The target is a DUF4406 domain-containing protein from Megasphaera.

Target sequence: MKKKRLFYVSHPYGGNPENEKAVQDIIDEMSGRKLRPNSFIFMPFGDDSKFVSPIHILGSLYDAIPYIDGLDLCLSLLRRCDGIILCGDWQHSRGCMAEYGYAKASGIPVFFFPREA

Starting nanobody, numbered sequentially along the chain: QVQLVETGGGLVQTGGSLRLSCKASGRTPIIYLGGWFRQAPGKERDFVAKISRSGSRTTYADSVKGRFTISRDNASNMVYLLMNNLKPEDTAVYYCAANIGLYNSRGEYEILIYWGQGTQVTVSS

Folding the sequences together gives this model.
């Protein structure tokens, strides 16, 4: 019987509505709520897995607090997750790179969002 | 290197049936999701059907529901699409798709999407 799991979705944000939409589309697809013609994505997680992103936590606070305080909040959430899923152009995002480094240093399993072979 | 190979396409009359097969070749990959897509001339690739790793969950496009059945055999690493009551609008190149998971040299988990080369299905009036 598979355990209930919580996964941290790491995606560039930058206060950009396009990134917010991209994250929501990713979560909907992984949750089975959305199908796309070119996306044949089924993560190796249990059917009762849940997904969370910093966008769900920060929301309107993103512009209201210093960047580093927002990052601290996101890392606190990541610490409680069973894995991190790196999505989008994460390598060019300060926040995603920090989240990646934190996960590697603390032994949190790292997954990459599916891509074409 | 993993390759997906479709077989079973061909020419069939309206109302006929075909069974497509998809086989993964290469080193023993773990296939997380078997699926079928199709592309008619001049159109974008459309979702047809997908099946979970266990086979317990299936999803179909509305246009094929009730006529097509997806199934899988994990022992032989095969995914099938049984197509009944075929119509001319089902004419397309059919593609098999799979997610295959791999650990990289740093112990990180990558999921790659593989597509087959396609098999032509033609339904004559």
């Amino acid at each position: 019987m598979k355990k209930k799991r919580l996964f941290y979705v790491s995606h560039p944000y930058g206060g950009n509505p396009e990134n917010e939409k991209a994250v929501q589309d990713i979560i909907d697809e992984m949750s089975g709520r959305k199908l796309r013609p070119n996306s044949f994505i089924f993560m190796p997680f249990g059917d009762d897995s849940k997904f969370v992103s910093p966008i769900h936590i920060l929301g309107s606070l993103y512009d209201a607090i210093p960047y580093i305080d927002g990052l601290d909040l996101c890392l606190s959430l990541l610490r409680r997750c069973d894995g991190i899923i790196l999505c989008g152009d994460w390598q060019h995002s300060r926040g995603c790179m920090a989240e990646y480094g934190y996960a590697k240093a603390s032994g949190i399993p790292v997954f990459f969002f599916p891509r074409e072979a | 290197q993993v390759q997906l190979v479709e077989t079973g396409g061909g020419l069939v009359q309206t109302g006929g049936s075909l069974r497509l097969s998809c086989k993964a070749s290469g080193r023993t990959p773990i296939i997380y999701l078997g699926g079928w897509f199709r592309q008619a001339p001049g159109k974008e690739r459309d979702f047809v059907a997908k099946i979970s790793r266990s086979g317990s969950r299936t999803t179909y496009a509305d246009s094929v529901k009730g006529r097509f059945t997806i199934s899988r055999d994990n022992a032989s690493n095969m995914v099938y699409l049984l197509m009944n009551n075929l119509k001319p609008e089902d004419t397309a190149v059919y593609y098999c798709a799979a997610n295959i998971g791999l650990y990289n040299s740093r112990g990180e988990y990558e999921i790659l999407i593989y597509w087959g080369q396609g098999t032509q299905v033609t339904v004559s009036s």

All structures and binding changes here are computed predictions, unconfirmed by measurement.

## Mutant 1

Q: Do Leu33→Ala and Leu112→Tyr give this binder better predicted affinity than the starting design has?

A: No, far poorer predicted affinity. Binder Leu33 in CDR1 originally rests against target Phe40, Ile41 and Phe42, and binder Leu112 in CDR3 against target Arg115 and Ala117. The mutant cannot be placed reliably, so shrinking one leucine, enlarging the other, or both could be responsible.

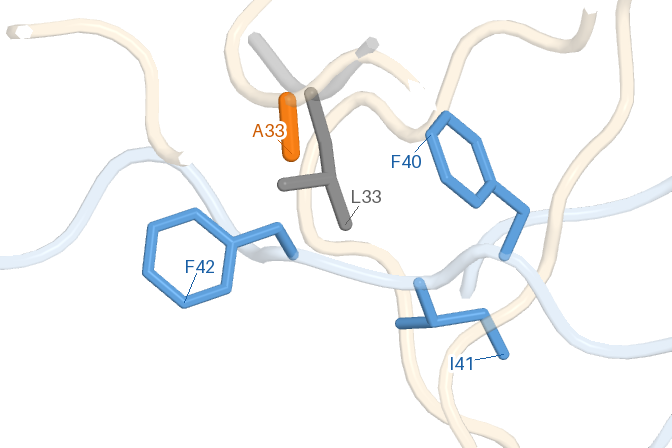
Leu33→Ala overlaid on the earlier pose near target Phe40, Ile41 and Phe42, with the old side chain gray, the new one orange and target residues blue. The close-ups each come from a single predicted structure, whose polar contacts are dashed; the text follows the consensus of the predictions, so the two can differ.

## Mutant 2

Q: Is predicted binding lost with Leu33→Ala alone?

A: Yes, predicted binding declines. Alanine keeps the contact with target Phe42 but no longer reaches Phe40 or Ile41, probably leaving this hydrophobic patch less covered. The drop is smaller than in mutant 1, suggesting that Leu112→Tyr adds harm there.

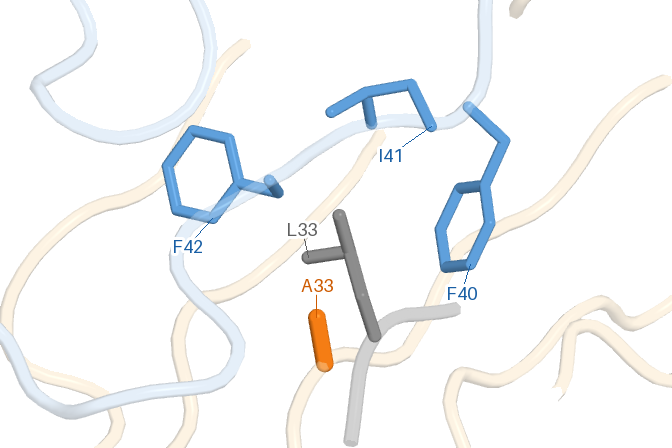
Leu33→Ala beside target Phe40, Ile41 and Phe42.

## Mutant 3

Q: Do Asn104→Asp, Arg106→Tyr and Ile111→Pro in CDR3 weaken the modelled interaction?

A: Yes, they greatly weaken it in the model, leaving no dependable pose. In the current lead, Asn104 grazes target Phe112, Arg106 hydrogen-bonds through its backbone to target Lys104, and Ile111 contacts target Met43, Pro44 and Pro114 while pairing backbones with target Arg115. Proline lacks an amide hydrogen and could disrupt that pairing, though its effect is not isolated.

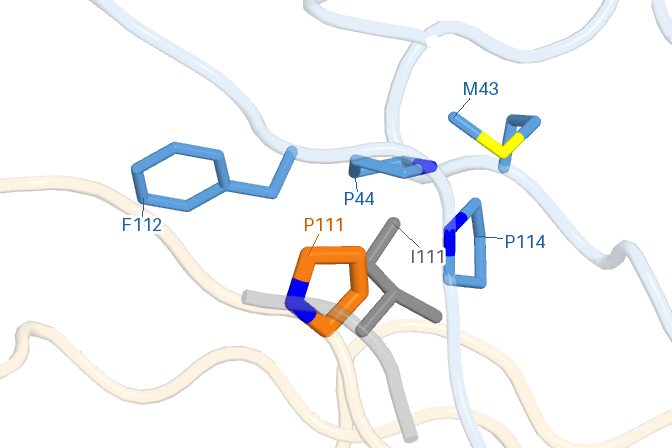
Ile111→Pro among target Met43, Pro44, Phe112 and Pro114.

## Mutant 4

Q: Do Ala98→Leu and Asn99→Arg in CDR3 give better predicted affinity than the current lead has?

A: No, much poorer predicted affinity. Binder Ala98 only brushes target Phe40, whereas binder Asn99 lies against it and hydrogen-bonds to its backbone. Two larger side chains, one charged, may crowd this spot, but there is no trustworthy pose to show it.

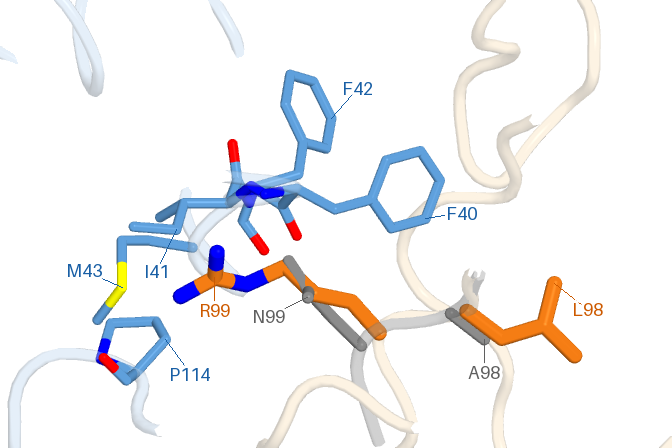
Ala98→Leu and Asn99→Arg overlaid on the earlier pose near target Phe40, Phe42 and Pro114.

## Mutant 5

Q: Is predicted binding lost with Glu108→Arg and Leu112→Ile in CDR3?

A: Yes, predicted binding falls sharply, and the binder's placement becomes uncertain. In the current lead, Glu108 forms a salt bridge with target Lys104, hydrogen-bonds to target Tyr100 and touches target Val110 and Phe112. Reversing its charge plausibly repels the lysine, although the altered branching at binder position 112 may also contribute.

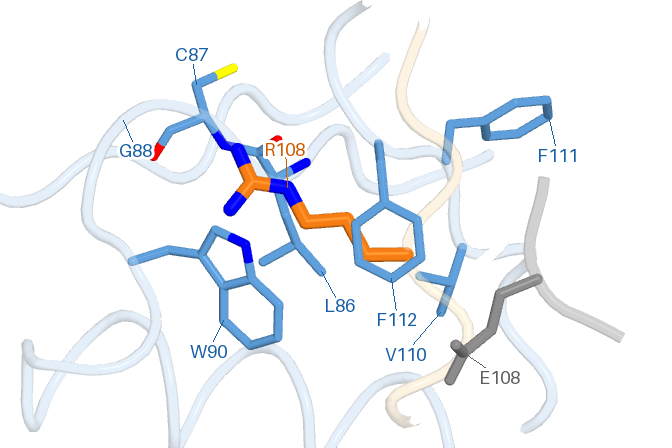
Glu108→Arg overlaid on the earlier pose near target Trp90, Val110, Phe111 and Phe112.

## Mutant 6

Q: Do Tyr109→Phe, Ile111→Leu and Leu112→Ala weaken the modelled interaction?

A: Yes, the modelled interaction is far weaker, with no reliable pose. This CDR3 stretch normally runs along the target's final segment, with binder Tyr109 pairing backbones with target Val110 and Phe112. Alanine may give up the leucine's packing against target Arg115 and Ala117, but the three effects cannot be separated.

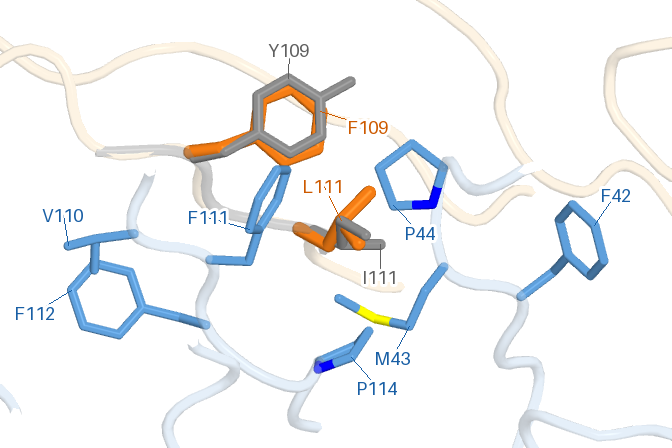
Tyr109→Phe and Ile111→Leu near target Pro44, Val110, Phe111 and Pro114.

## Mutant 7

Q: Does Ser52→Asp in CDR2 improve predicted affinity?

A: No, predicted affinity is about equal. Serine touches target Phe42, while aspartate finds no lasting partner. Binder Tyr32 picks up a contact with that phenylalanine, perhaps compensating. The starting design remains the current lead.

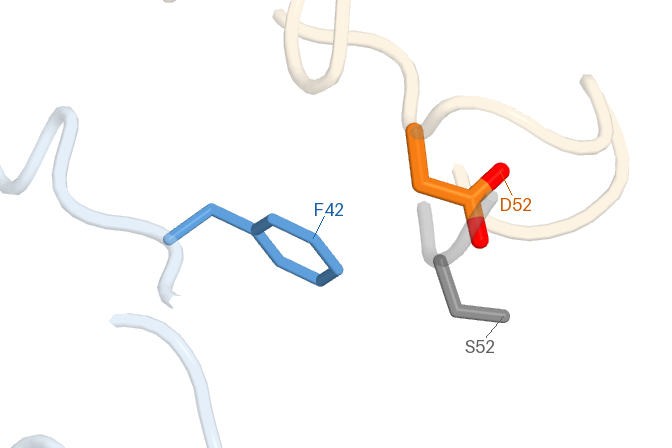
Ser52→Asp beside target Phe42.

## Mutant 8

Q: Is predicted binding lost with Glu110→Lys, Ile111→Val and Tyr114→Trp in CDR3?

A: Yes, predicted binding declines. Lysine forfeits the glutamate's salt bridge with target Arg115. The shorter valine retains target Pro114 but loses Met43, Pro44 and the backbone bond to Arg115, and tryptophan drops the tyrosine's contact with target Ala117. Any of these losses could matter.

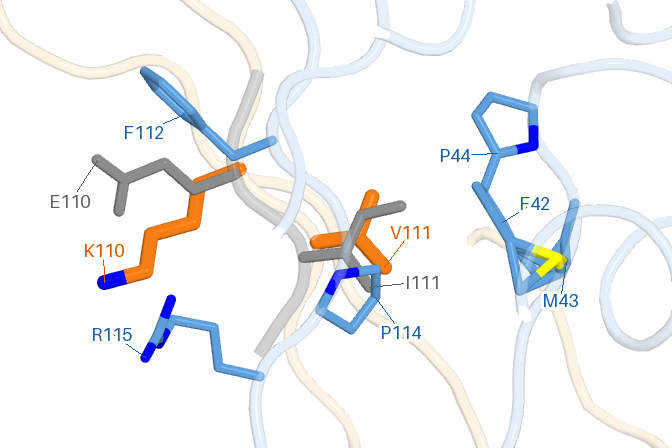
Glu110→Lys and Ile111→Val near target Pro44, Phe112, Pro114 and Arg115.

## Mutant 9

Q: Do Gly35→Asn in CDR1 and Asn99→Leu in CDR3 weaken the modelled interaction?

A: No, the modelled interaction tightens. Binder Asn35 settles against target Phe40, which glycine hardly reaches. Binder Leu99 gives up a hydrogen bond to that residue's backbone but keeps the packing and adds target Pro44. Better filling of a nonpolar region may outweigh the lost bond. Both mutations enter the current lead.

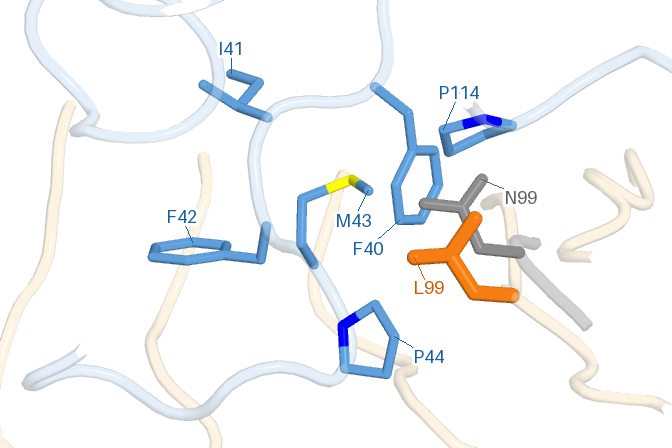
Asn99→Leu near target Phe40, Phe42, Pro44 and Pro114.

## Mutant 10

Q: Do Ser52→Asn in CDR2 and Gly101→Met in CDR3 give better predicted affinity than the current lead has?

A: Yes, better predicted affinity. Methionine reaches target Phe111, where glycine has no stable contact, and its flexible, sulfur-containing chain suits an aromatic ring. Binder Asn52 only skims target Met43 and Asp47, much as serine skims the latter. The methionine is a plausible but unproven source of the gain, which comes despite some lost packing on target Phe40. Both mutations are kept.

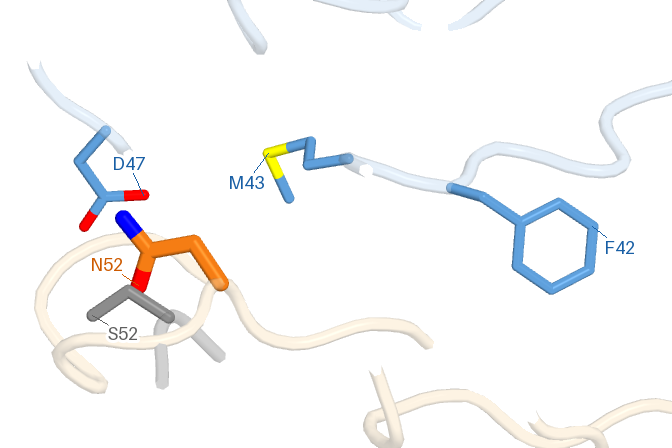
Ser52→Asn near target Phe42, Met43 and Asp47.

## Mutant 11

Q: Is predicted binding lost with Glu110→Asp?

A: No, it is predicted to be preserved. The shorter acid loses the salt bridge with target Arg115 and the packing on target Phe112, merely brushing both. Those contacts therefore seem dispensable in this setting. The current lead keeps glutamate.

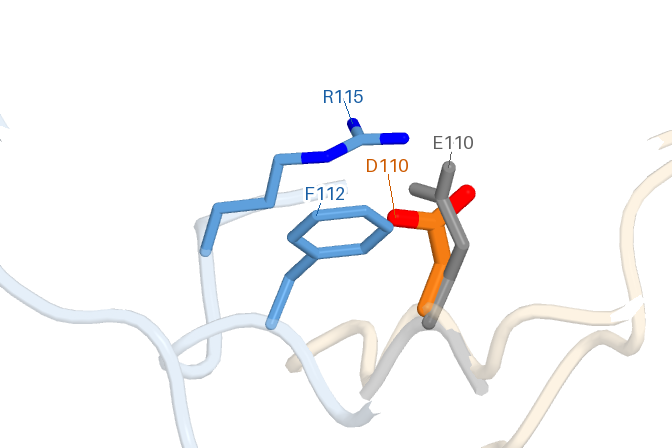
Glu110→Asp beside target Phe112 and Arg115.

## Mutant 12

Q: Does Tyr109→Gln weaken the modelled interaction?

A: Yes, it severely weakens the modelled interaction, and no convincing pose remains. Binder Tyr109 lies against target Phe111 while its backbone bonds to target Val110 and Phe112. Glutamine could make the same backbone bonds, so the aromatic ring probably helps hold this stretch in place.

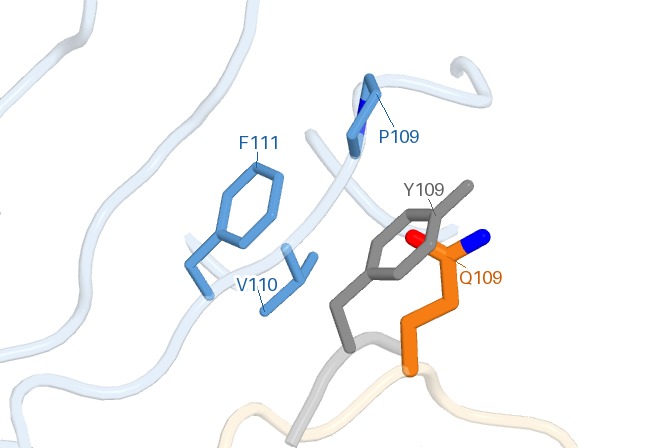
Tyr109→Gln near target Pro109, Val110 and Phe111.

## Mutant 13

Q: Do Asn52→Ser and Ile111→Leu improve predicted affinity?

A: No, predicted affinity is about equal. The restored serine hydrogen-bonds to target Asp47. Leucine loses target Pro44 but preserves the contacts with target Phe45 and Pro114 and the backbone bond to Arg115. The mutations may each be neutral or may offset one another, and neither is adopted here.

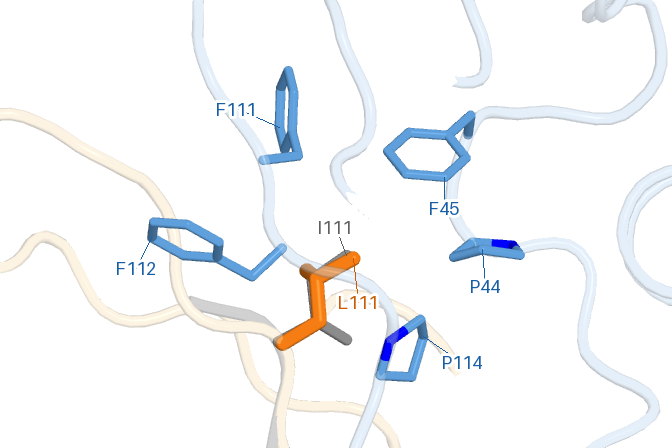
Ile111→Leu near target Pro44, Phe45 and Pro114.

## Mutant 14

Q: Is predicted binding lost with Tyr32→Leu and Leu33→Thr in CDR1, together with Glu110→Asp?

A: No, predicted binding is gained, and the pose shifts. Binder Leu32 meets target Pro44, whereas tyrosine only grazes target Ile41 and Met43. Binder Leu33 has no steady contact by this stage, and the small, polar threonine hydrogen-bonds to the backbone of target Phe40 and touches Phe42. Binder Asp110 maintains the salt bridge with target Arg115.

Binder Lys50 also gains bonds to the backbone of target Arg36 and Ser39. Since Glu110→Asp alone changes little, the CDR1 pair is the likelier cause. All three are carried forward.

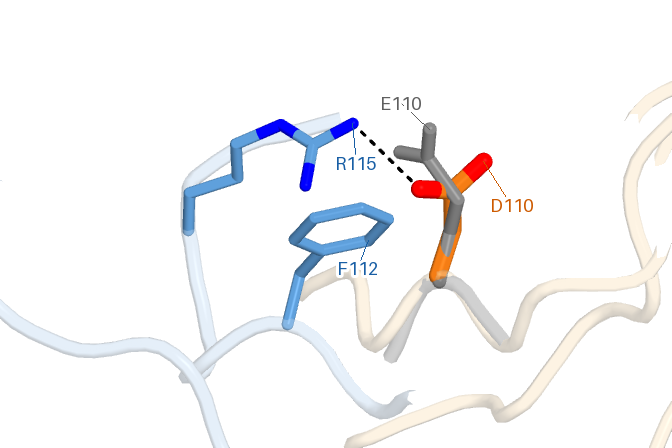
Glu110→Asp with target Phe112 and Arg115.

## Mutant 15

Q: Do Leu112→Ile and Tyr114→Asp weaken the modelled interaction?

A: Yes, the modelled interaction weakens drastically. In the current lead both residues cover target Ala117, and the leucine also contacts target Arg115. Aspartate removes a ring and may bring negative charge near target Glu116, while isoleucine also appears in mutant 5. Without a credible pose, either remains suspect.

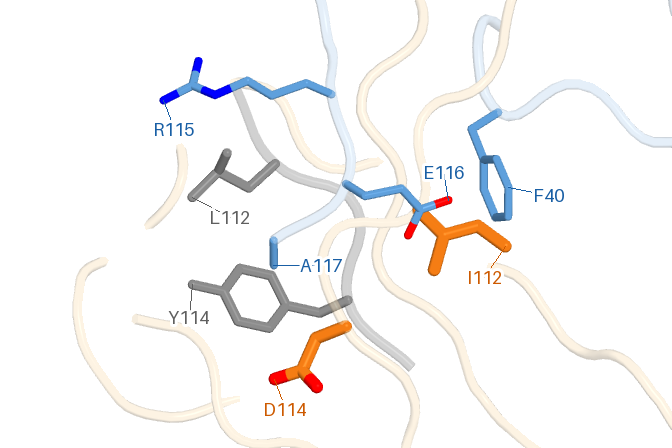
Leu112→Ile and Tyr114→Asp overlaid on the earlier pose near target Arg115, Glu116 and Ala117.

## Mutant 16

Q: Does Ile111→Leu alone give better predicted affinity than the current lead has?

A: Yes, better predicted affinity. Both side chains touch target Phe45 and Pro114, and the backbone bond to target Arg115 persists, so local contacts do not explain the gain. Elsewhere, binder Thr33 adds packing on target Phe40, and binder Arg53 bonds to the backbone of target Pro44. Mutants 6 and 13 contain this leucine without improving, so its benefit seems to depend on the surrounding sequence. It joins the current lead.

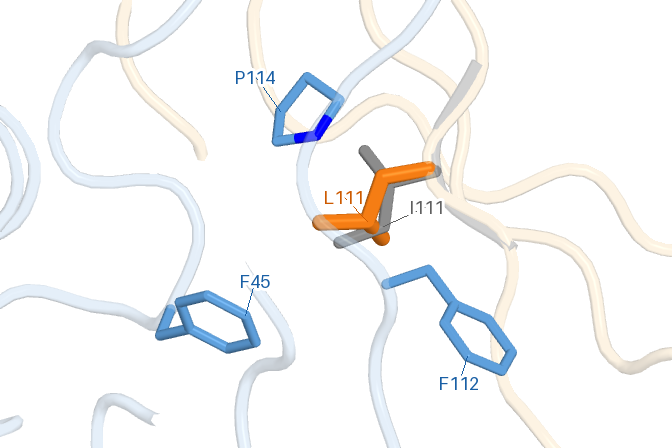
Ile111→Leu among target Phe45, Phe112 and Pro114.

## Mutant 17

Q: Is predicted binding lost with Ile51→Tyr in CDR2 and Glu108→Gln in CDR3?

A: Yes, predicted binding declines. Binder position 51 scarcely meets target Phe42 with either side chain. Glutamine retains the hydrogen bond to target Tyr100 but, being neutral, loses the salt bridge with target Lys104. Together with mutant 5, this suggests the negative charge matters, though neither isolates it.

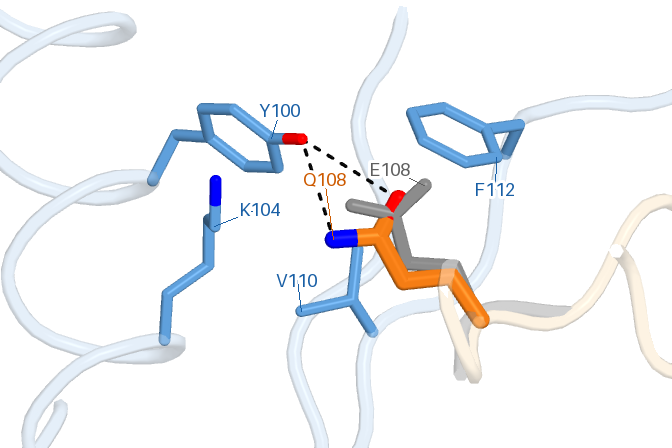
Glu108→Gln near target Tyr100, Lys104, Val110 and Phe112.

## Mutant 18

Q: Do Lys50→Tyr in CDR2 and Leu99→Met in CDR3 weaken the modelled interaction?

A: Yes, the modelled interaction is much weaker. Tyrosine trades the lysine's bonds to the backbone of target Arg36 and Ser39, and its contact with Phe42, for packing on target Ile41. Methionine leaves target Phe40 for Phe42 and Pro44 while retaining Pro114. Binder Thr33 also loses its hydrogen bond, suggesting a broadly disturbed grip on this target loop.

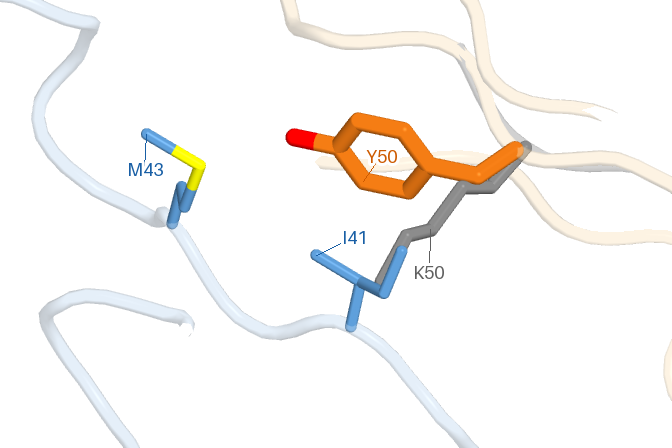
Lys50→Tyr near target Ile41 and Met43, with the old binder overlaid on the new pose.

## The final design

Mutant 16 is the best overall, with far better predicted binding than the start. It carries Tyr32→Leu, Leu33→Thr, Gly35→Asn, Ser52→Asn, Asn99→Leu, Gly101→Met, Glu110→Asp and Ile111→Leu.

Final sequence: QVQLVETGGGLVQTGGSLRLSCKASGRTPIILTGNWFRQAPGKERDFVAKINRSGSRTTYADSVKGRFTISRDNASNMVYLLMNNLKPEDTAVYYCAALIMLYNSRGEYDLLIYWGQGTQVTVSS

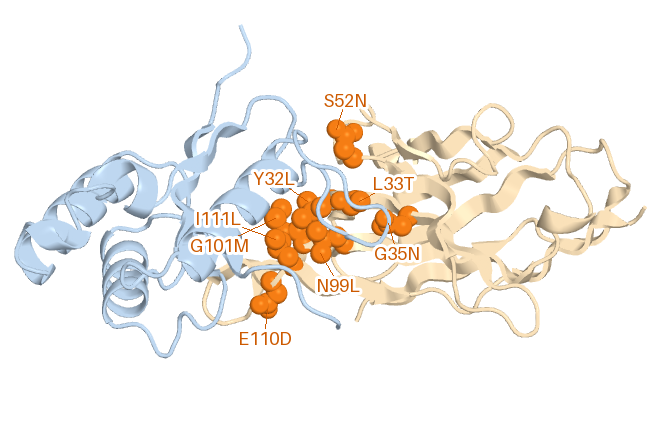
The final complex, with the target pale blue, the binder pale orange and side chains that differ from the start as orange spheres.

## What this target wants

The predictions favor a CDR3 that pairs backbones with the target between Val110 and Ala117. Along it, they prefer an acid at binder position 108 facing target Lys104, an aromatic ring at 109 and methionine at 101 against target Phe111, and, in the final setting, leucine at 111 against target Phe45 and Pro114. Either acid serves at binder position 110, while binder Leu112, Ile113 and Tyr114 cover the target's tail.

Around target Phe40 and Phe42, the predictions favor nonpolar packing combined with hydrogen bonds to the loop's backbone. Binder Leu32, Asn35 and Leu99 supply packing, helped by framework Phe37 and Trp115, and binder Thr33 and Lys50 supply the bonds. Binder position 52 appears tolerant of small polar residues.

The clearest binder changes to avoid are glutamine at 109 and alanine at 33. Evidence from combined mutations also argues against positive charge at 99, 108 or 110, proline or valine at 111, and replacing Lys50, Leu112 or Tyr114.